# A minibinder against methylated-DNA-[protein]-cysteine S-methyltransferase

The target was methylated-DNA-[protein]-cysteine S-methyltransferase from Actinomycetota.

Target sequence: MINATVLDTPIGPLALLEHDGALVGGGFTADPRELHVRLHPALRAHDLTEVDDLGDITKAHIAYFDGDLTALDTIAVHQPGTPRRERLLAALRQVRPGETVTYAELAARAGLERTAARAAGQACAQNLVAPVVPCHRVLPAAGGTGLKRYGGYYYGAERKQWLLAHESGH

Starting binder sequence: MSEYRRYLRAVRDFRRRYMDPRGPRMTREELERALAALGLTEEERAAIREVWRFQEEDREARARR

The predicted pose of the binder on its target:
Amino acid sequence: MINATVLDTPIGPLALLEHDGALVGGGFTADPRELHVRLHPALRAHDLTEVDDLGDITKAHIAYFDGDLTALDTIAVHQPGTPRRERLLAALRQVRPGETVTYAELAARAGLERTAARAAGQACAQNLVAPVVPCHRVLPAAGGTGLKRYGGYYYGAERKQWLLAHESGH
Amino acid sequence: MSEYRRYLRAVRDFRRRYMDPRGPRMTREELERALAALGLTEEERAAIREVWRFQEEDREARARR
């Protein structure tokens, strides 16, 4: 059983998917089915049930968007994948609000060679638990101008910019 | 003093009633008519417009695939 809710945020609706007390999906969409189909097969096998809220998970997200930037830290997350991807996502979760790292730095923090920046980028692009697993905090090493300095984000550069500004108090 | 909590209910109620992600798309003109017909504050209308804009951009991104 996967329970889903949609929380409205300043940057659009956020779908949240829970299984056995852990957050297994988080993504900016009004339709939780868009996340469910992307889950690891073991999780996707569970039926999706829409509910009005996810209790403490929902409360933590409300607090985060309200300015309590560490509110998401206590949420249990379950995002199965290869050992390499799991190491990258675990390292990613240690990047604090108001901090950023490059893809190469993320790879190094995960115990990989800095040449594994491409693998770090793939892990960020495939991250299914935004924003609790904070792929928005990872930037390309070469600075671009304007929005390009932020690099890509699955949910769009505007949302990435908003999240970074929110976390730095701007 | 986040403005976010002040608008949550109004945005949720509007989205649930008018902005079904699998239903007919709401045009900008339809959005403005619906907003004008409701007793909402200017701040509530602005918040709803932002959610509408993001949802429309998400639909456009999905359609390009």
């Amino acid at each position: 059983m996967i329970n889903a809710t949609v929380l409205d945020t300043p940057i659009g609706p956020l779908a949240l998917l829970e299984h056995d007390g852990a957050l297994v999906g988080g993504g900016f969409t009004a339709d939780p089915r868009e996340l469910h189909v992307r889950l690891h097969p073991a999780l996707r096998a569970h039926d999706l049930t829409e509910v009005d809220d996810l209790g403490d998970i929902t409360k933590a997200h409300i607090a985060y968007f309200d300015g309590d930037l560490t509110a998401l830290d206590t949420i249990a997350v379950h995002q199965p994948g290869t050992p390499r991807r799991e190491r990258l996502l675990a390292a990613l979760r240690q990047v604090r609000p108001g901090e950023t790292v490059t893809y190469a730095e993320l790879a190094a923090r995960a115990g990989l060679e800095r040449t594994a920046a491409r693998a770090a980028g793939q892990a960020c692009a495939q991250n299914l638990v935004a924003p609790v697993v904070p792929c928005h905090r990872v930037l390309p090493a070469a600075g671009g101008t304007g929005l390009k300095r932020y690099g890509g984000y699955y949910y769009g550069a505007e949302r990435k910019q908003w999240l970074l500004a929110h976390e730095s108090g701007h | 003093m986040s403005e976010y909590r002040r608008y949550l209910r109004a945005v949720r109620d509007f989205r649930r009633r008018y902005m079904d992600p699998r239903g007919p798309r709401m045009t900008r003109e339809e959005l403005e008519r619906a907003l004008a017909a409701l007793g909402l504050t200017e701040e509530e209308r602005a918040a709803i417009r932002e959610v509408w804009r993001f949802q429309e951009e998400d639909r456009e991104a999905r359609a390009r695939r």

All structures and binding effects described here were computed, and none was measured.

## Helix 1 and the surface around target Asp8

Tyr4Leu, in the binder's first helix, ranked far worse than the starting design. Tyr4 had rested against target Thr9, Pro10, Ile62, Phe65 and Asp66 and hydrogen-bonded to the backbone of Asp8. With leucine, the binder could not be placed reliably, probably because this shorter side chain could neither span the patch nor supply the bond.

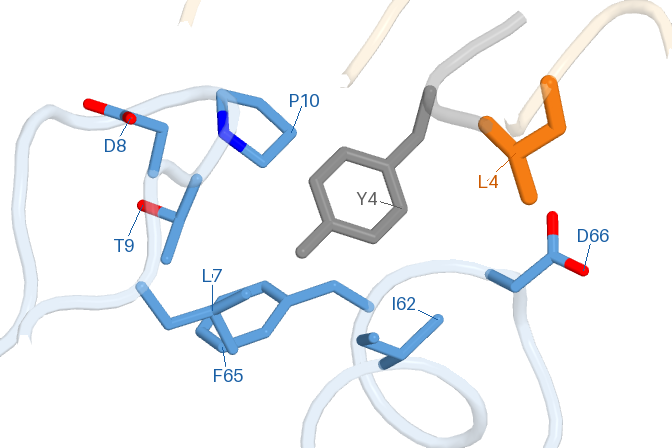
Tyr4Leu overlaid on the earlier pose, with the old side chain gray, the new one orange and target residues, including Asp8, Pro10 and Phe65, blue. In every panel, a dashed line is a polar contact in that particular model; the description keeps to bonds found in a majority of the models.

Further along the helix, Arg15Phe was predicted to be strongly deleterious. The arginine had lain against target Val6, Asp8 and Pro13, forming a salt bridge with Asp8. Phenylalanine offered nonpolar surface without the charge, and no convincing binding mode emerged, suggesting that the ion pair mattered.

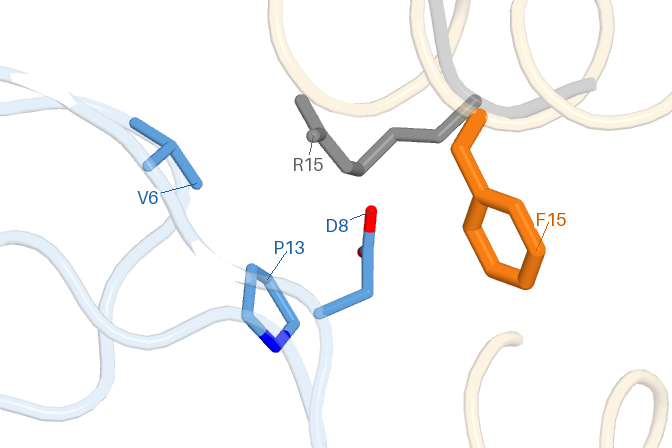
Arg15Phe superimposed on the earlier pose, beside target Val6, Asp8 and Pro13.

Tyr4Phe greatly underperformed the starting design in silico. Only the hydroxyl was removed, yet the binder's placement became uncertain. That pointed to the hydrogen bond with the target's Asp8 backbone as something a ring alone could not replace.

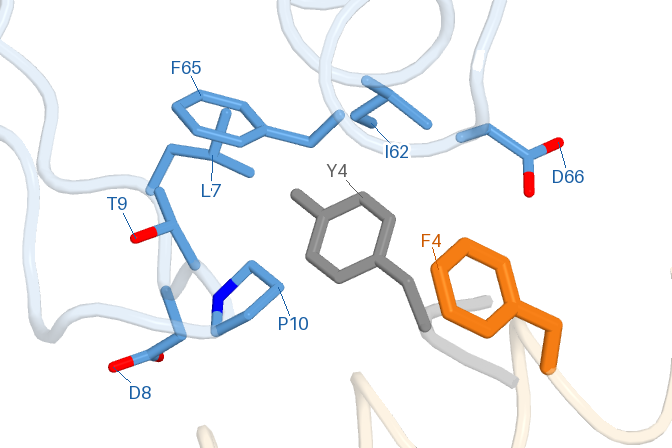
Tyr4Phe on the earlier pose, near target Asp8, Thr9, Pro10 and Phe65.

With Leu8Phe, the modelled interface deteriorated sharply. Binder Leu8, a turn from Tyr4, had touched target Ile62, whereas phenylalanine lay against Asp8, Thr9 and Pro10. Binder Tyr4 lost its hydrogen bond and its contact with target Thr9, and binder Arg5 lost its salt bridge to target Asp66. The ring appeared to intrude on the tyrosine's site.

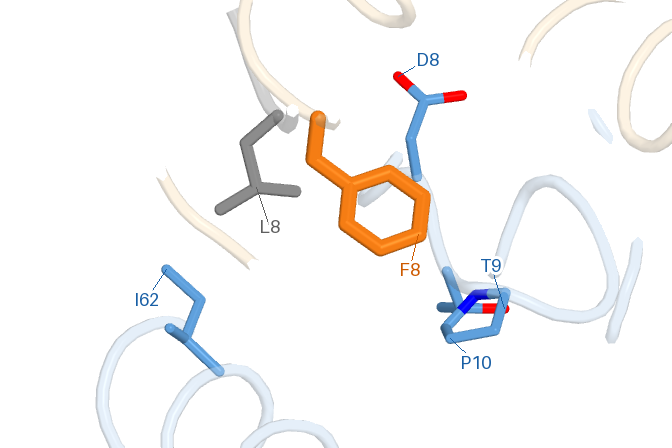
Leu8Phe with target Asp8, Thr9, Pro10 and Ile62.

## Salt bridges from the helices and loop

Arg53Ser, in helix 3, ranked far below the starting design. Arginine had paired with target Glu158, while serine, short and uncharged, made no lasting contact with the target.

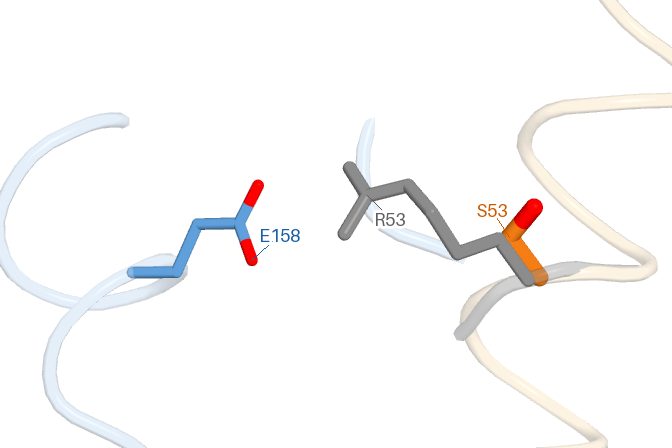
Arg53Ser with target Glu158.

The loop substitution Arg22Leu underperformed by a wide margin in silico. Arg22 had contacted target Asp31 and Arg33, bridging to the former despite the like charge of the latter. Leucine left the complex poorly defined, so any relief from repulsion was apparently outweighed by the lost salt bridge.

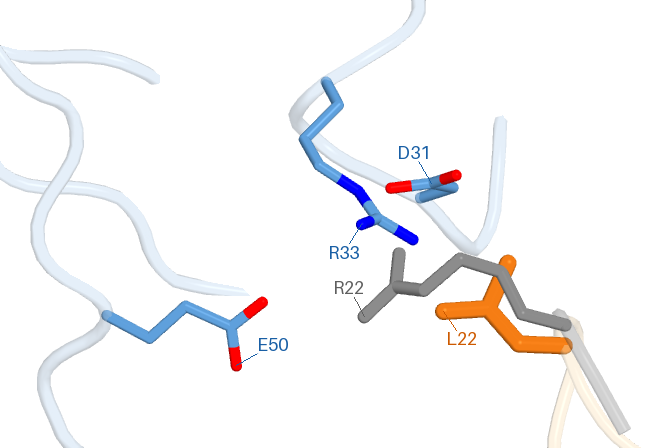
Arg22Leu with target Asp31, Arg33 and Glu50.

Arg16Gly was predicted to be highly deleterious. It removed a salt bridge from helix 1 to target Asp52, and no dependable pose was found. Because glycine also tends to destabilize helices, the cost could have come from charge, fold or both.

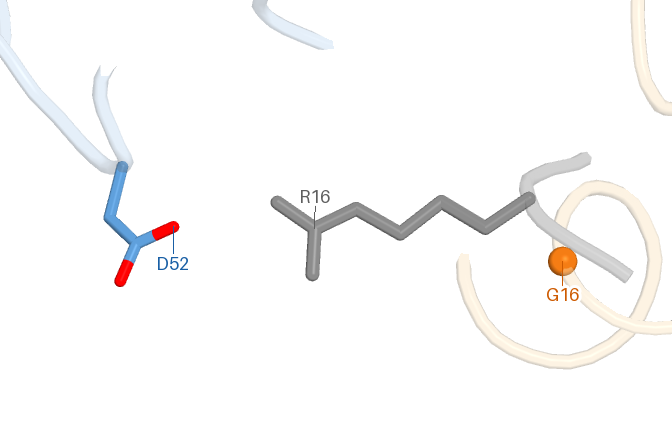
Arg16Gly overlaid on the earlier pose, with target Asp52.

Asp58Tyr, in helix 3, made the modelled interface deteriorate severely. The aspartate had formed a salt bridge with target Arg159. The variant docked differently, with the new tyrosine against target Asp8, Thr9 and Pro10, where binder Tyr4 had been. Losing the ion pair and adding an aromatic ring may both have encouraged that rearrangement.

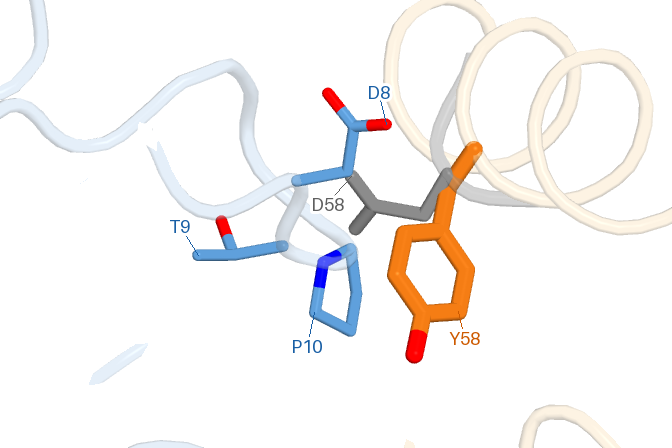
Asp58Tyr with target Asp8, Thr9 and Pro10, the old binder superimposed on the new pose.

## Positions facing target Asp8 to Pro13

Val11Arg, in helix 1, ranked much worse than the starting design. Valine had sat against target Asp8, and although arginine could in principle pair with that acid, the variant had no well-defined pose. There may have been too little room, particularly with binder Arg15 already engaging the same aspartate.

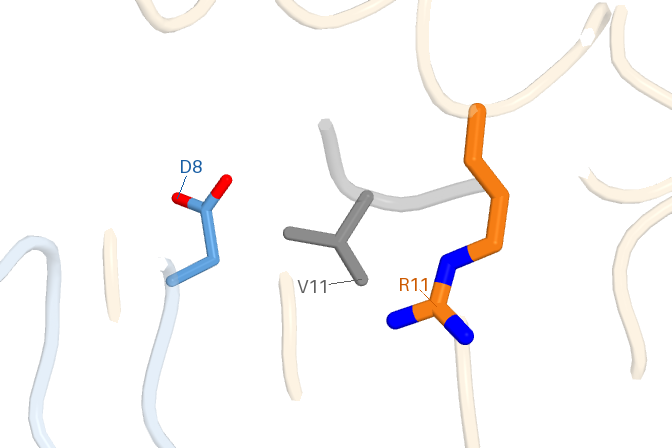
Val11Arg placed on the earlier pose, beside target Asp8.

Next door, Arg12Leu underperformed heavily in silico. Arg12 had only grazed target Asp8, so direct contacts did little to explain why the docking became unreliable. Its positive charge may have helped near this acidic surface.

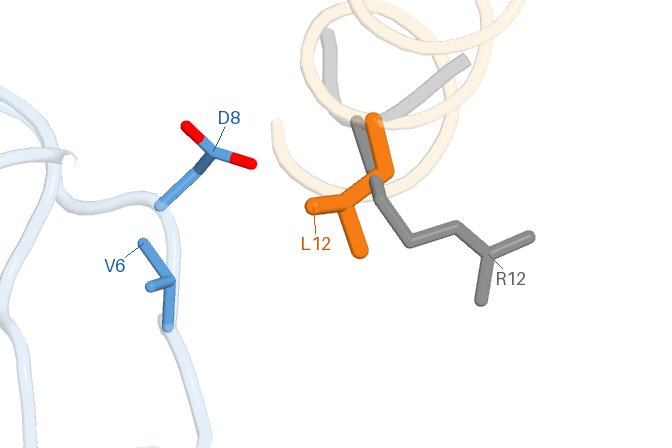
Arg12Leu on the earlier pose, with target Val6 and Asp8.

For Val51Ile, in helix 3, the predicted effect was strongly deleterious. Valine had made only glancing contact with target Asp8, Thr9, Gly12 and Pro13, yet one extra methylene left the binding mode unresolved. Crowding against this stretch of the target was a possible cause, though the contacts did not establish it.

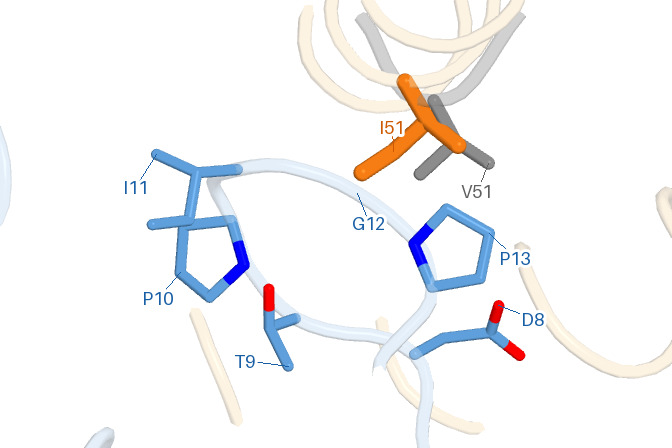
Val51Ile with target residues Asp8 through Pro13.

## Helix 3 opposite target Glu158

Glu57Arg outperformed the starting design in silico and became the current lead. Binder Glu57 had placed a negative charge close to target Glu158, and arginine turned that likely repulsion into a salt bridge. Binder Gln55 also gained a contact with target Pro13. Together with Arg53Ser, this suggested that target Glu158 was well served by long, positive side chains on successive helical turns.

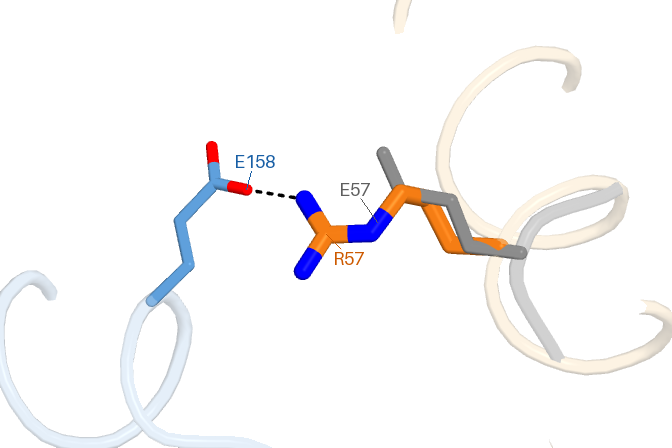
Glu57Arg with target Glu158.

## The loop and the start of helix 1

Arg22Val, made with Arg57 in place, ranked far worse than the current lead. There, Arg22 had bridged to the target's Asp31 and Glu50 while lying near its Arg33. Valine merely brushed Asp31 and Arg33. As with leucine, a nonpolar side chain seemed unable to make up for the lost charge pairing.

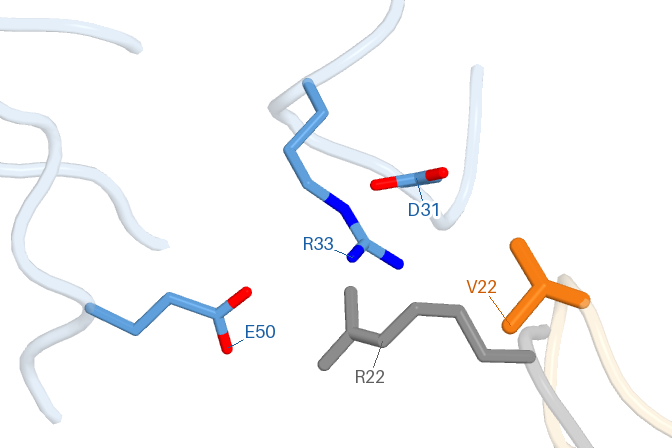
Arg22Val with target Asp31, Arg33 and Glu50.

When Tyr4Leu was repeated on the current lead, the modelled interface again deteriorated greatly. Without the tyrosine's broad contact and its bond to the target's Asp8 backbone, no trustworthy pose remained. The added salt bridge on helix 3 evidently did not compensate.

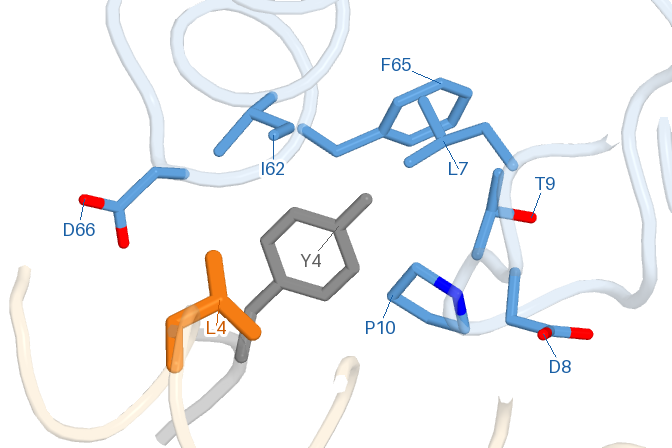
Tyr4Leu with target Asp8, Pro10, Ile62, Phe65 and their neighbors.

Arg25Val, in the loop, was predicted to be severely deleterious. Neither side chain held a persistent contact with the target. Elsewhere, binder Leu8 gained contact with target Asp8 and binder Phe54 lost contact with target Gly12, but these small changes did not explain so large an effect.

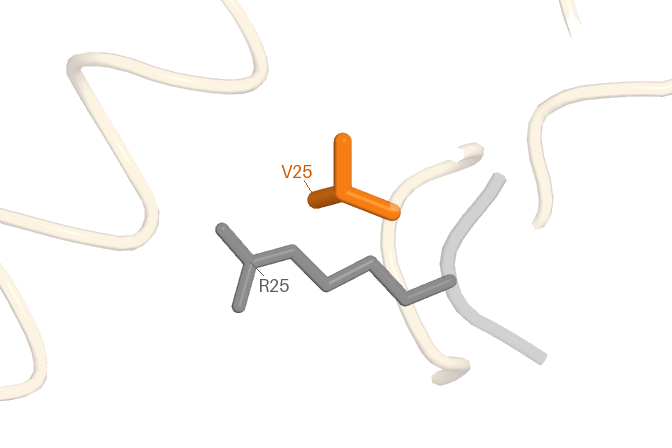
Arg25Val, with the old binder overlaid on the new pose and no target residue near enough to draw.

## The outer contacts of helices 3 and 1

Arg62Ala, late in helix 3, ranked better than the current lead and was carried forward alongside Glu57Arg. Binder Arg62 had lain against target Glu34 in a salt bridge. Alanine hardly reached that glutamate, but binder Arg65 took over the pairing, while binder Arg15 lost its contact with target Pro13. The small side chain may have cleared the way for a better-placed arginine.

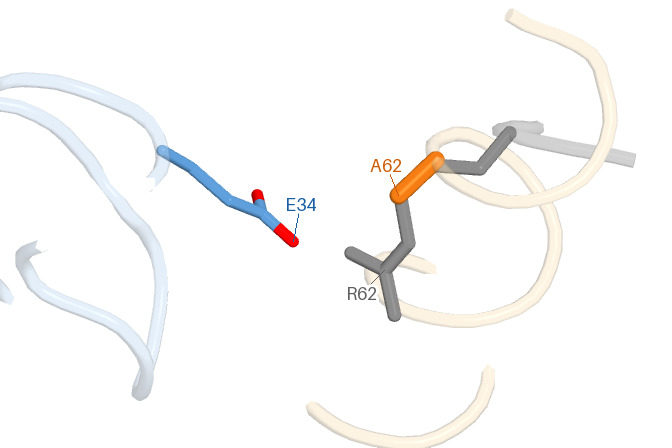
Arg62Ala with target Glu34.

Tyr4Arg substantially underperformed the current lead in silico. In place of the tyrosine's hydrogen bond and close packing, arginine only skimmed target Phe65, Asp66, Gly67 and His166. The binder shifted, so that its Arg5 and Leu8 left target Ile62 and its Val11 left target Asp8. New contacts from binder Leu8, Arg12 and Arg57 to target Thr9, Asp8 and Glu158, respectively, apparently fell short of repaying those losses.

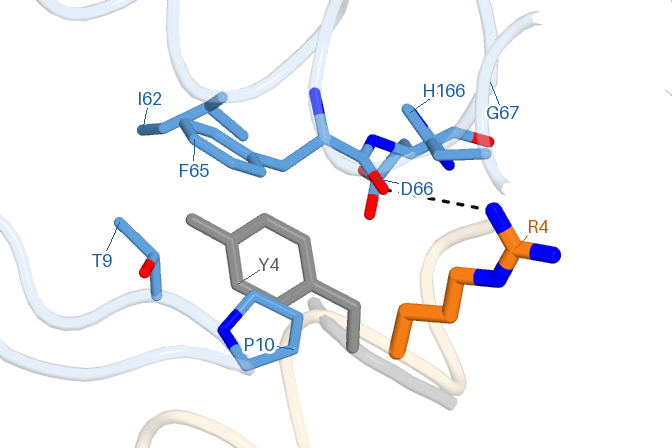
Tyr4Arg with target residues including Phe65, Asp66, Gly67 and His166.

Glu56Val, in helix 3, ranked far worse than the current lead. Neither residue engaged the target steadily, but the salt bridge between binder Arg65 and target Glu34 disappeared. Valine is a poorer helix former than glutamate and may have disturbed the end of the helix, although the contacts gave no direct explanation.

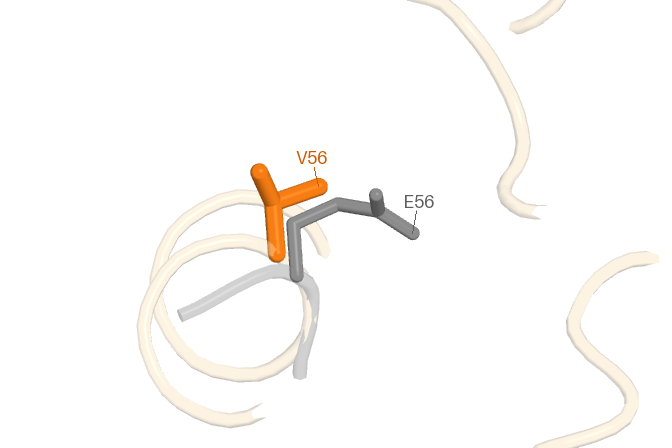
Glu56Val, with no target residue close enough to be shown.

## The whole interface

The best design carried Glu57Arg and Arg62Ala. It ranked far better than the start, and its interface was predicted with confidence.

Final binder sequence: MSEYRRYLRAVRDFRRRYMDPRGPRMTREELERALAALGLTEEERAAIREVWRFQERDREAAARR

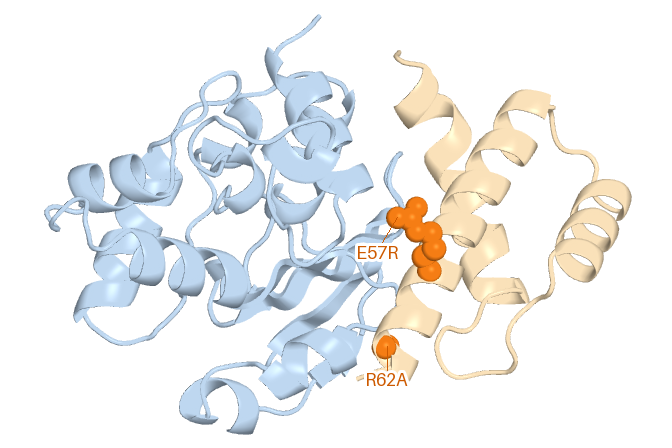
The final complex, with the target pale blue, the binder pale orange and the side chains from Glu57Arg and Arg62Ala as orange spheres.

The predictions favored a tyrosine at binder position 4, with its ring against target Thr9, Pro10, Ile62, Phe65 and Asp66 and a hydrogen bond to the Asp8 backbone. Leucine, phenylalanine and arginine were all poor replacements. They also favored keeping binder Leu8, Val11 and Val51, where each larger residue tried ranked far worse. Binder Phe54 covered target Ile11, Gly12, Glu158 and Arg159, but its contribution was never tested.

Around these contacts, the models preferred charges complementary to a mostly acidic site. Binder Arg5 paired with target Asp66, Arg15 with Asp8, Arg16 with Asp52, Arg22 with Asp31, and both Arg53 and Arg57 with Glu158. Alanine was preferred to arginine at binder position 62, with Arg65 serving target Glu34 instead. Opposite the target's basic Arg159, the acidic binder Asp58 was favored over tyrosine.

The predictions argued against leaving an acid at binder position 57, adding bulk near target Asp8 to Pro13, or removing a salt bridge that no neighbor could take over. They also favored retaining binder Arg12, Arg25 and Glu56, a reminder that having little contact with the target did not make a charged residue safe to replace with a hydrophobic one.